Scientist: The target is a nuclear transport factor 2 family protein from Chromatiaceae: MSNHPLALVERYLDALQDHDYDRARHCLADRDFHYESPIGSYDSADEFVRFVALSGGILQRIERRHCFVDGDHVCHWLVLVTQLSEHLATAAVQWAQVRAGRIARIELLFDAHRYRLLFPENASDA

The starting design is a 65-residue minibinder: MVDEYRKEFLKKFLADFEPTDEELEEFAEILEENPELAFYIQAGGLPPKTLYKMLKRLVEKKKRQ

Folding the sequences together gives this model.
């Protein structure tokens, strides 16, 4: 096990930005994986990467403003640049937890106020 | 041109629901009117089934106005 937690999470982010979803999947735990955001969650790395791959063309760039590492915990302050209609730059915080050389948990935090206004019946069902 | 990109995305992302051409145009208009949905889809982990239901509801709301 030679992966430093920060280096592992950086490889994951690079893979997403490069649209290399096989490499992204290899960064994630095979069992007991969890992804969570204010909008949704996944308990399967395979299903998570499948849906990320389906939407991957929307992601243009991941700007990494800063990061903090505490043991197996890696927190990034990110700006995700997306485009499906107009270009958007959205600030988010990603908390990744590494276990046994794989990312076992990702929590992505961002302002979901607008989402809740548009879809009050479906907000935060994870 | 921009409509075509959004419709092509929706056709792939919602493939299991086989949206009609009319639905694709209606959904694409919703995406254009609500640009932040791109972030929710890409980063938020919004599944295709949930997006489909949300888009259908928003189209129906728009028609009632």
């Amino acid at each position: 096990m030679s992966n430093h937690p920060l280096a592992l999470v950086e490889r994951y982010l690079d893979a997403l930005q490069d649209h290399d979803y096989d490499r992204a999947r290899h960064c994630l735990a095979d069992r007991d994986f969890h992804y969570e955001s204010p909008i949704g969650s996944y308990d399967s790395a395979d299903e998570f990467v499948r849906f990320v791959a389906l939407s991957g063309g929307i992601l243009q760039r991941i700007e990494r403003r800063h990061c903090f590492v505490d043991g197996d915990h890696v927190c990034h302050w990110l700006v995700l640049v997306t485009q499906l209609s107009e270009h958007l730059a959205t600030a988010a915080v990603q908390w990744a937890q590494v276990r046994a050389g794989r990312i076992a948990r990702i929590e992505l935090l961002f302002d979901a106020h607008r989402y809740r206004l548009l879809f009050p019946e479906n907000a935060s069902d994870a | 041109m921009v409509d075509e990109y959004r419709k092509e995305f929706l056709k792939k992302f919602l493939a299991d629901f086989e949206p009609t051409d009319e639905e694709l145009e209606e959904f694409a208009e919703i995406l254009e009117e609500n640009p932040e949905l791109a972030f929710y889809i890409q980063a938020g982990g919004l599944p295709p089934k949930t997006l489909y239901k949300m888009l259908k509801r928003l189209v129906e709301k728009k028609k009632r106005q």

Where do they meet?

Colleague: The binder's third helix lies against a largely hydrophobic site that includes target I39, I58, L80, F110 and Y115. Helix 1 covers target L54 and L84, while helix 4 reaches target F119. All structures and binding effects here are computed, and only experiments could confirm them.

Scientist: What does A38S do in helix 3?

Colleague: It is predicted to be tolerated, with no clear gain. Binder A38 rests against target L84, and serine keeps that contact while adding a hydrogen bond to target T82. The bond may only repay the cost of taking the hydroxyl out of water. Alanine stays.

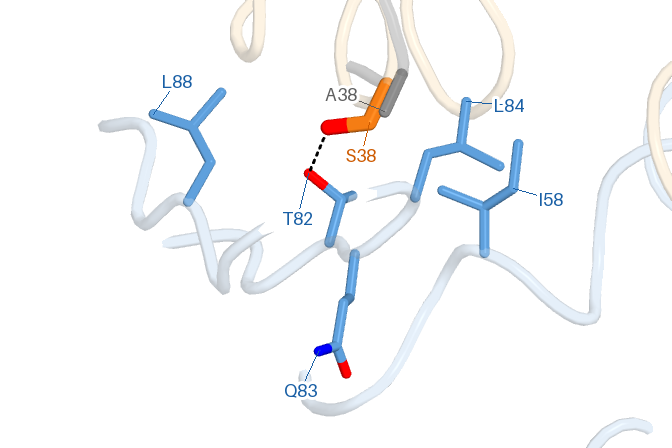
A38S beside target T82 and L84, with the old side chain gray, the new one orange and target residues blue. Dashes in these pictures mark polar contacts in a single prediction; a bond that most other predictions lack is treated as absent in the text.

Scientist: And Y5Q, in helix 1?

Colleague: Predicted binding is about the same. The tyrosine lies against target L84, whereas glutamine only grazes target L84 and S85. That suggests the ring contributes little here. The starting sequence remains the best design so far.

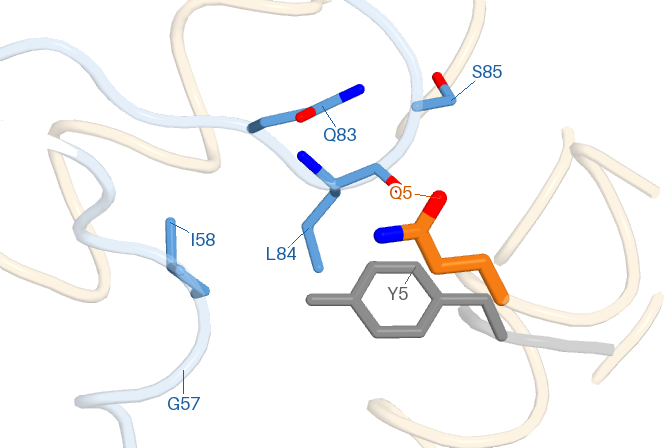
Y5Q with target Q83, L84 and S85.

Scientist: How does Q42F fare in helix 3?

Colleague: Predicted binding is stronger. Glutamine touches target I58 and L59; phenylalanine keeps both and extends to target S55 and G56. Binder Y40 also gains contact with target R114. A nonpolar ring probably suits this hydrophobic patch better than a polar amide does. Q42F is carried forward.

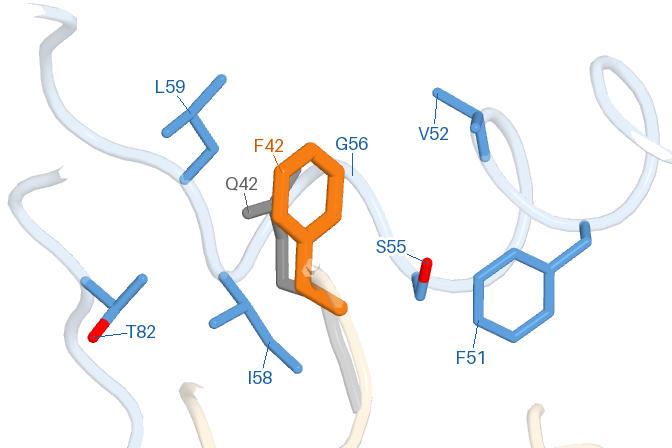
Q42F among target S55, G56, I58 and L59.

Scientist: With F42 in place, what about F39K in the same helix?

Colleague: The modelled interaction gets much weaker. Binder F39 sits against target L80, T90 and F110. Of these, lysine keeps only T90, though it adds a hydrogen bond to the backbone of target D111. That seems poor compensation for losing the ring and bringing a charge into nonpolar surroundings. F39 stays.

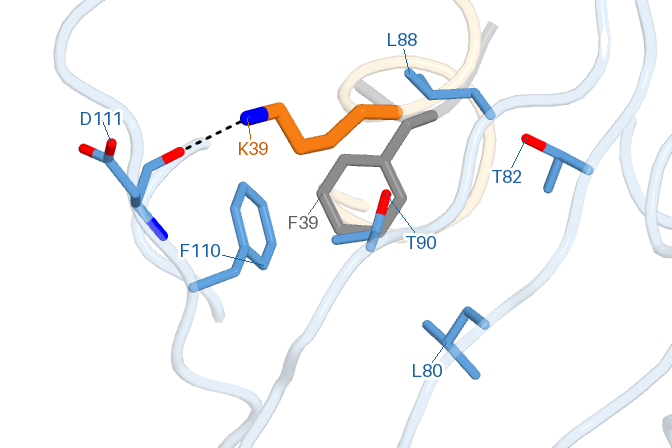
F39K near target L80, T90, F110 and D111.

Scientist: What happens with F39Y?

Colleague: This variant is far inferior by the score and is dropped. Tyrosine touches the same target residues as phenylalanine, while binder L37 loses target F119, so the contacts hardly explain so large a change. Possibly the added hydroxyl is buried with no hydrogen-bonding partner.

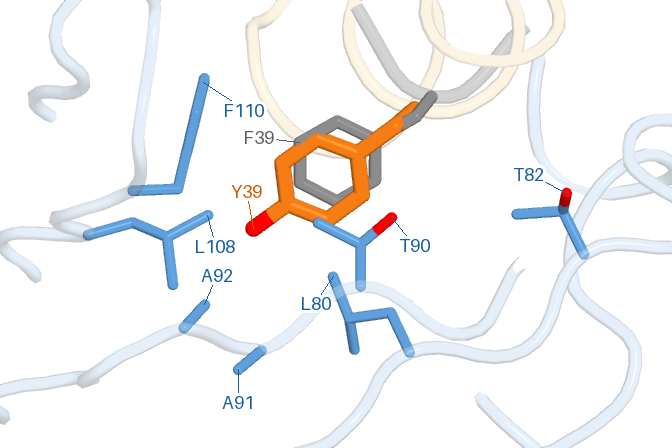
F39Y with target L80, T90, L108 and F110.

Scientist: Over in helix 4, what does M54Y do?

Colleague: Predicted binding is weaker, so methionine stays. It touches target Y115 and F119, but tyrosine retains only F119. Contacts in helix 3 shift too: binder A43 gains target I39 and F110, while binder Y40 loses target F110 and R114. The rigid ring may fit less easily than flexible methionine, disturbing the neighbouring helix.

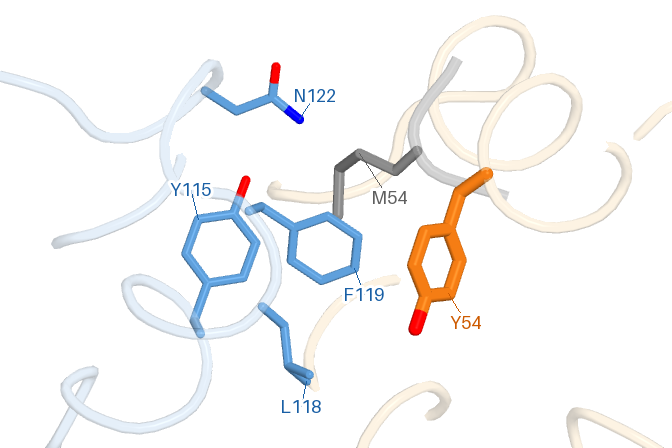
M54Y beside target Y115, L118 and F119.

Scientist: And R57Y, also in helix 4?

Colleague: That substitution is predicted to be advantageous. Arginine forms a salt bridge with target E121, whereas tyrosine settles against target F119, P120 and A123. Binder L37 and L58 both lose contact with target F119. Covering this nonpolar patch with a ring may be worth more than an ion pair that competes with water. The best design so far now carries Q42F and R57Y.

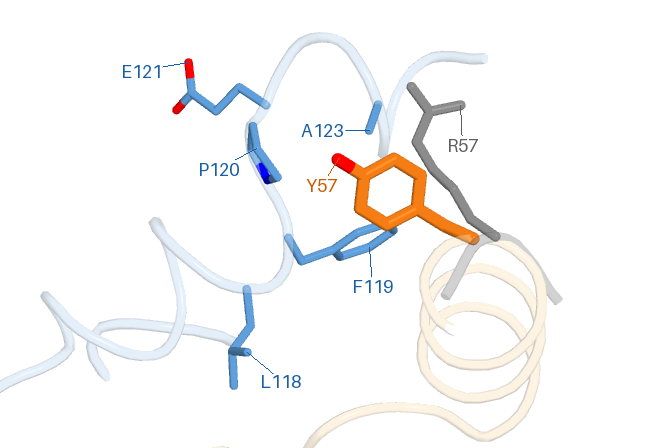
R57Y with target F119, P120, E121 and A123.

Scientist: On that background, how does G45L do in the loop after helix 3?

Colleague: It is predicted to be highly damaging. The glycine's backbone hydrogen bond to target Y42 survives, and leucine adds packing against target Y35, Y42, F48, F51 and V52. However, helix 1 rearranges its contacts, with binder F13 losing target F51. Leucine may crowd the interface, or the loop may need a backbone shape that glycine adopts more easily. G45 stays.

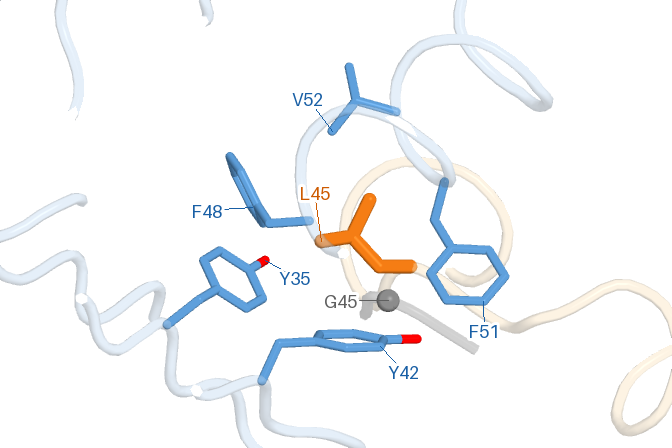
G45L among target Y35, Y42, F48, F51 and V52.

Scientist: What about L46W, next along the loop?

Colleague: The modelled interaction gets weaker, and leucine is kept. It touches target Y115; tryptophan does too, adding target F119 and a hydrogen bond to the backbone of target I39. Meanwhile, binder Y5 and R6 lose their hydrogen bonds to the target backbone. Accommodating the large ring may shift the binder at the expense of helix 1.

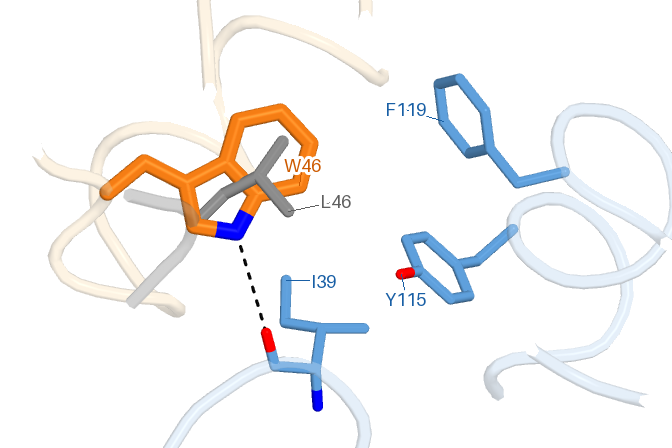
L46W near target I39, Y115 and F119.

Scientist: How does A43Q turn out, near the end of helix 3?

Colleague: Predicted binding is much weaker. Both residues make a backbone hydrogen bond to target Y35, and glutamine also reaches target L80 and L108. Next door, binder G44 loses its backbone hydrogen bond to target G40. A polar amide pushed among leucines is probably costly, and its bulk may displace the helix end. Alanine is retained.

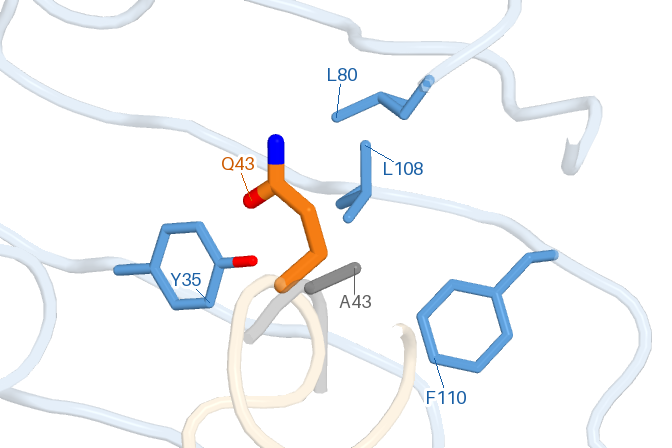
A43Q with target Y35, L80, L108 and F110.

Scientist: What is the effect of I41H in that helix?

Colleague: By the score, it is far inferior to the best design so far. Isoleucine leans on target I58, while histidine meets target F51 and S55 instead. The hydrogen bonds from binder R6 to target L84 and from binder G45 to target Y42 disappear. A flat, polar ring seems a poor replacement for branched hydrocarbon here, and I41 stays.

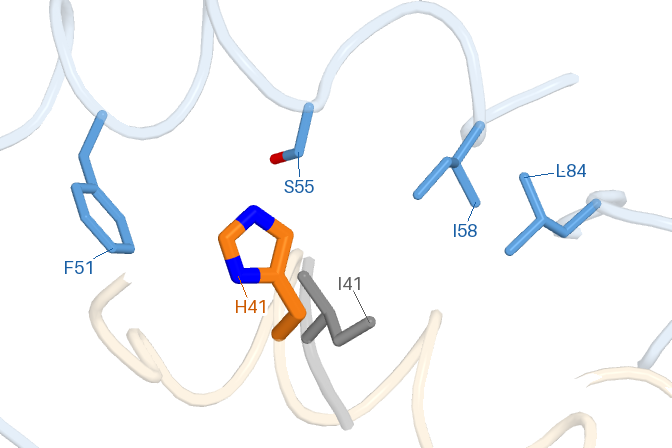
I41H beside target F51, S55 and I58.

Scientist: Back in helix 1, what does F13L do?

Colleague: It is predicted to be damaging and is not kept. Phenylalanine touches target F51 and L54, and leucine keeps both while adding target S55, so the local contacts offer no clear reason. Binder Y5 and R6 do lose their hydrogen bonds to the target backbone, suggesting that the ring helps seat helix 1.

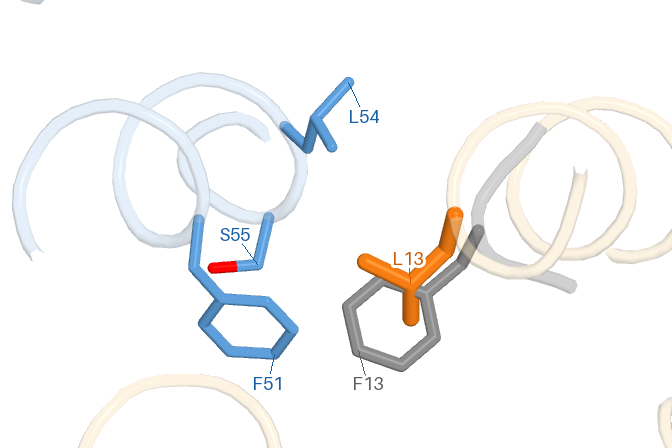
F13L with target F51, L54 and S55.

Scientist: What does F39K give now that the binder also has Y57?

Colleague: Predicted binding is again much weaker. In this background, binder F39 nestles against target L80, T82, T90 and F110. The lysine variant cannot be placed reliably on the target, so its contacts are unknown, but the result fits a pocket that disfavors charge. Phenylalanine remains.

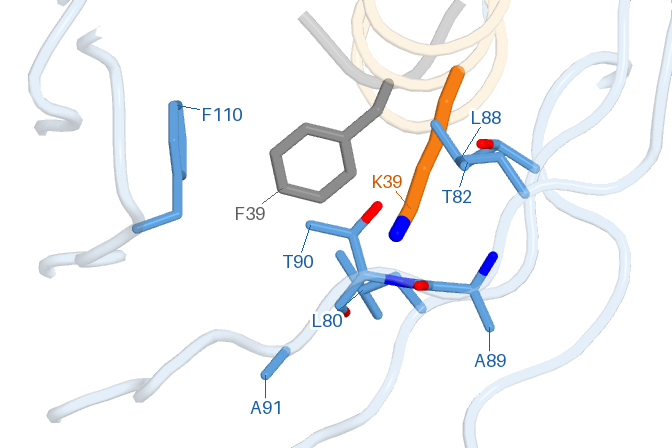
F39K laid onto the earlier design's pose, near target L80, T82, T90 and F110.

Scientist: And Y40M, the neighbouring position?

Colleague: The modelled interaction gets far weaker. Tyrosine contacts target I39, F110, R114 and Y115 and forms a hydrogen bond to the Y115 backbone. Methionine loses that bond and the contact with target F110. Both ring and hydroxyl may matter, although this substitution cannot separate their roles. Y40 is kept.

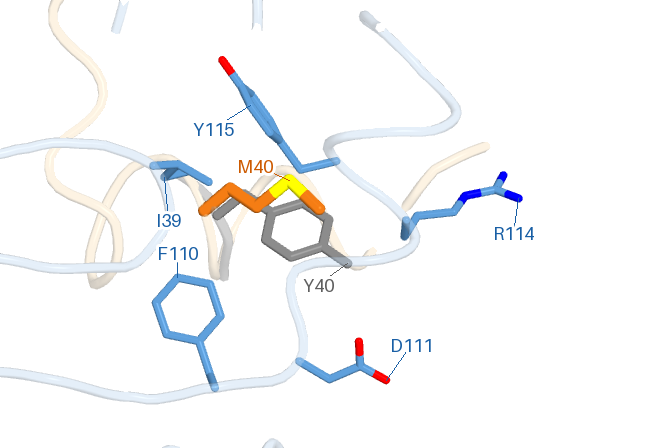
Y40M among target I39, F110, R114 and Y115.

Scientist: Near the start of helix 3, what about E36W?

Colleague: Predicted binding is essentially unchanged, so glutamate stays. It lies against target R114 and L118 and forms a salt bridge with the arginine. Tryptophan touches both without the bridge, while binder Y40 gains a hydrogen bond to the target D111 backbone and binder Y57 loses target P120 and A123. A broad ring against arginine may make up for the lost charge pairing.

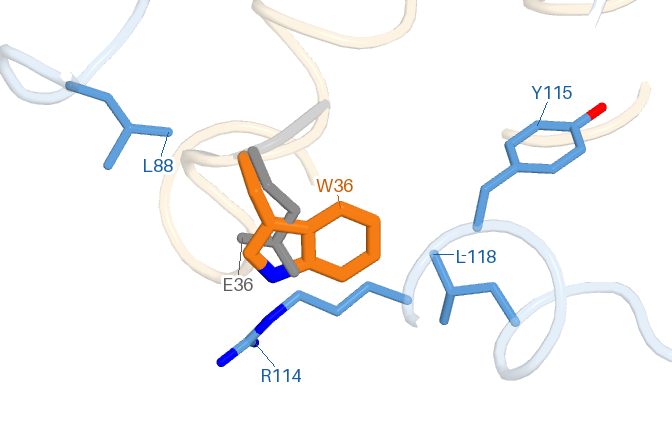
E36W beside target R114, Y115 and L118.

Scientist: How does F39I compare with the best design so far?

Colleague: It is predicted to be severely damaging and is discarded. Isoleucine keeps the contacts with target L80 and T90 but misses target T82 and F110. Binder Y57 also loses target F119 and A123. Hydrophobicity alone appears insufficient: taken with lysine and tyrosine, this points to a pocket favoring an entirely nonpolar aromatic ring.

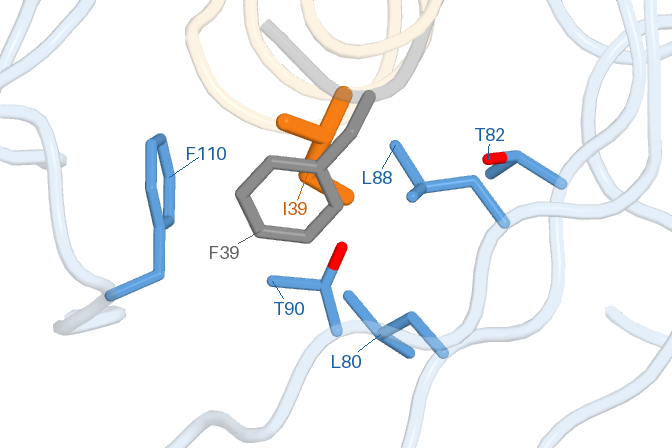
F39I with target L80, T82, T90 and F110.

Scientist: And what does E36K do?

Colleague: Predicted binding is far weaker, and E36 stays. No dependable bound arrangement emerges, so there are no new contacts to interpret. Lysine would put a positive charge where glutamate pairs with target R114. Since neutral tryptophan is tolerated, repulsion is a likelier cause than loss of the salt bridge alone.

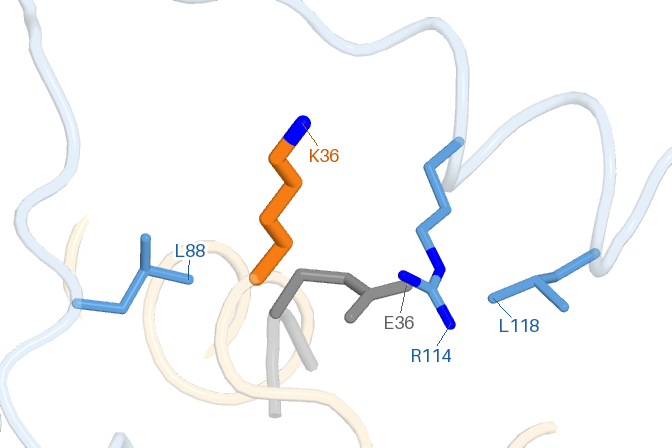
E36K laid onto the earlier design's pose, near target R114 and L118.

Scientist: Which design comes out best overall?

Colleague: The one carrying Q42F and R57Y. Its predicted binding is much stronger than that of the starting design, and its interface is modelled with confidence.

Its sequence is: MVDEYRKEFLKKFLADFEPTDEELEEFAEILEENPELAFYIFAGGLPPKTLYKMLKYLVEKKKRQ

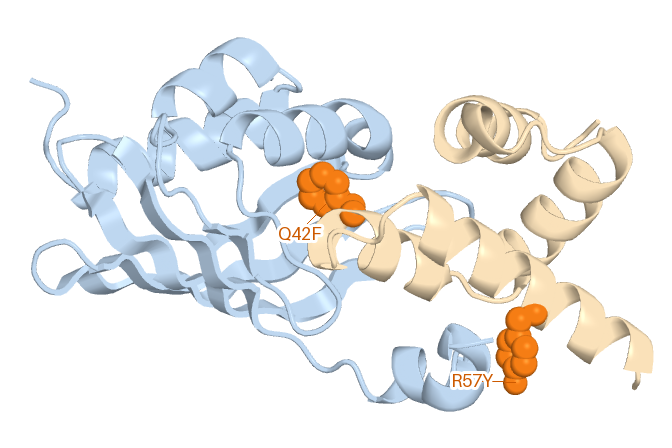
The whole final complex, with the target pale blue, the binder pale orange, and binder F42 and Y57 as orange spheres.

Scientist: So what does this target want from a binder?

Colleague: The predictions favor an interface centred on an aromatic, hydrophobic helix 3. Binder F39 supplies a nonpolar ring against target L80 and F110, and binder Y40 combines ring packing with a hydrogen bond to the target Y115 backbone. Binder I41 and F42 cover the patch around target I58. On the flanks, the favored binder residues are F13 against target F51 and L54, flexible M54 against target Y115 and F119, and aromatic Y57 beside target P120.

The models also favor keeping binder A43 and G45 small where the backbone bonds to the target, and avoiding bulky rings at binder positions 46 and 54. They disfavor added polarity at binder positions 39 and 41, and positive charge at position 36, facing target R114. There is some freedom at binder positions 5 and 38, and for tryptophan at 36. Extra contacts alone are a poor guide, since several larger side chains touch more of the target while predicted binding weakens.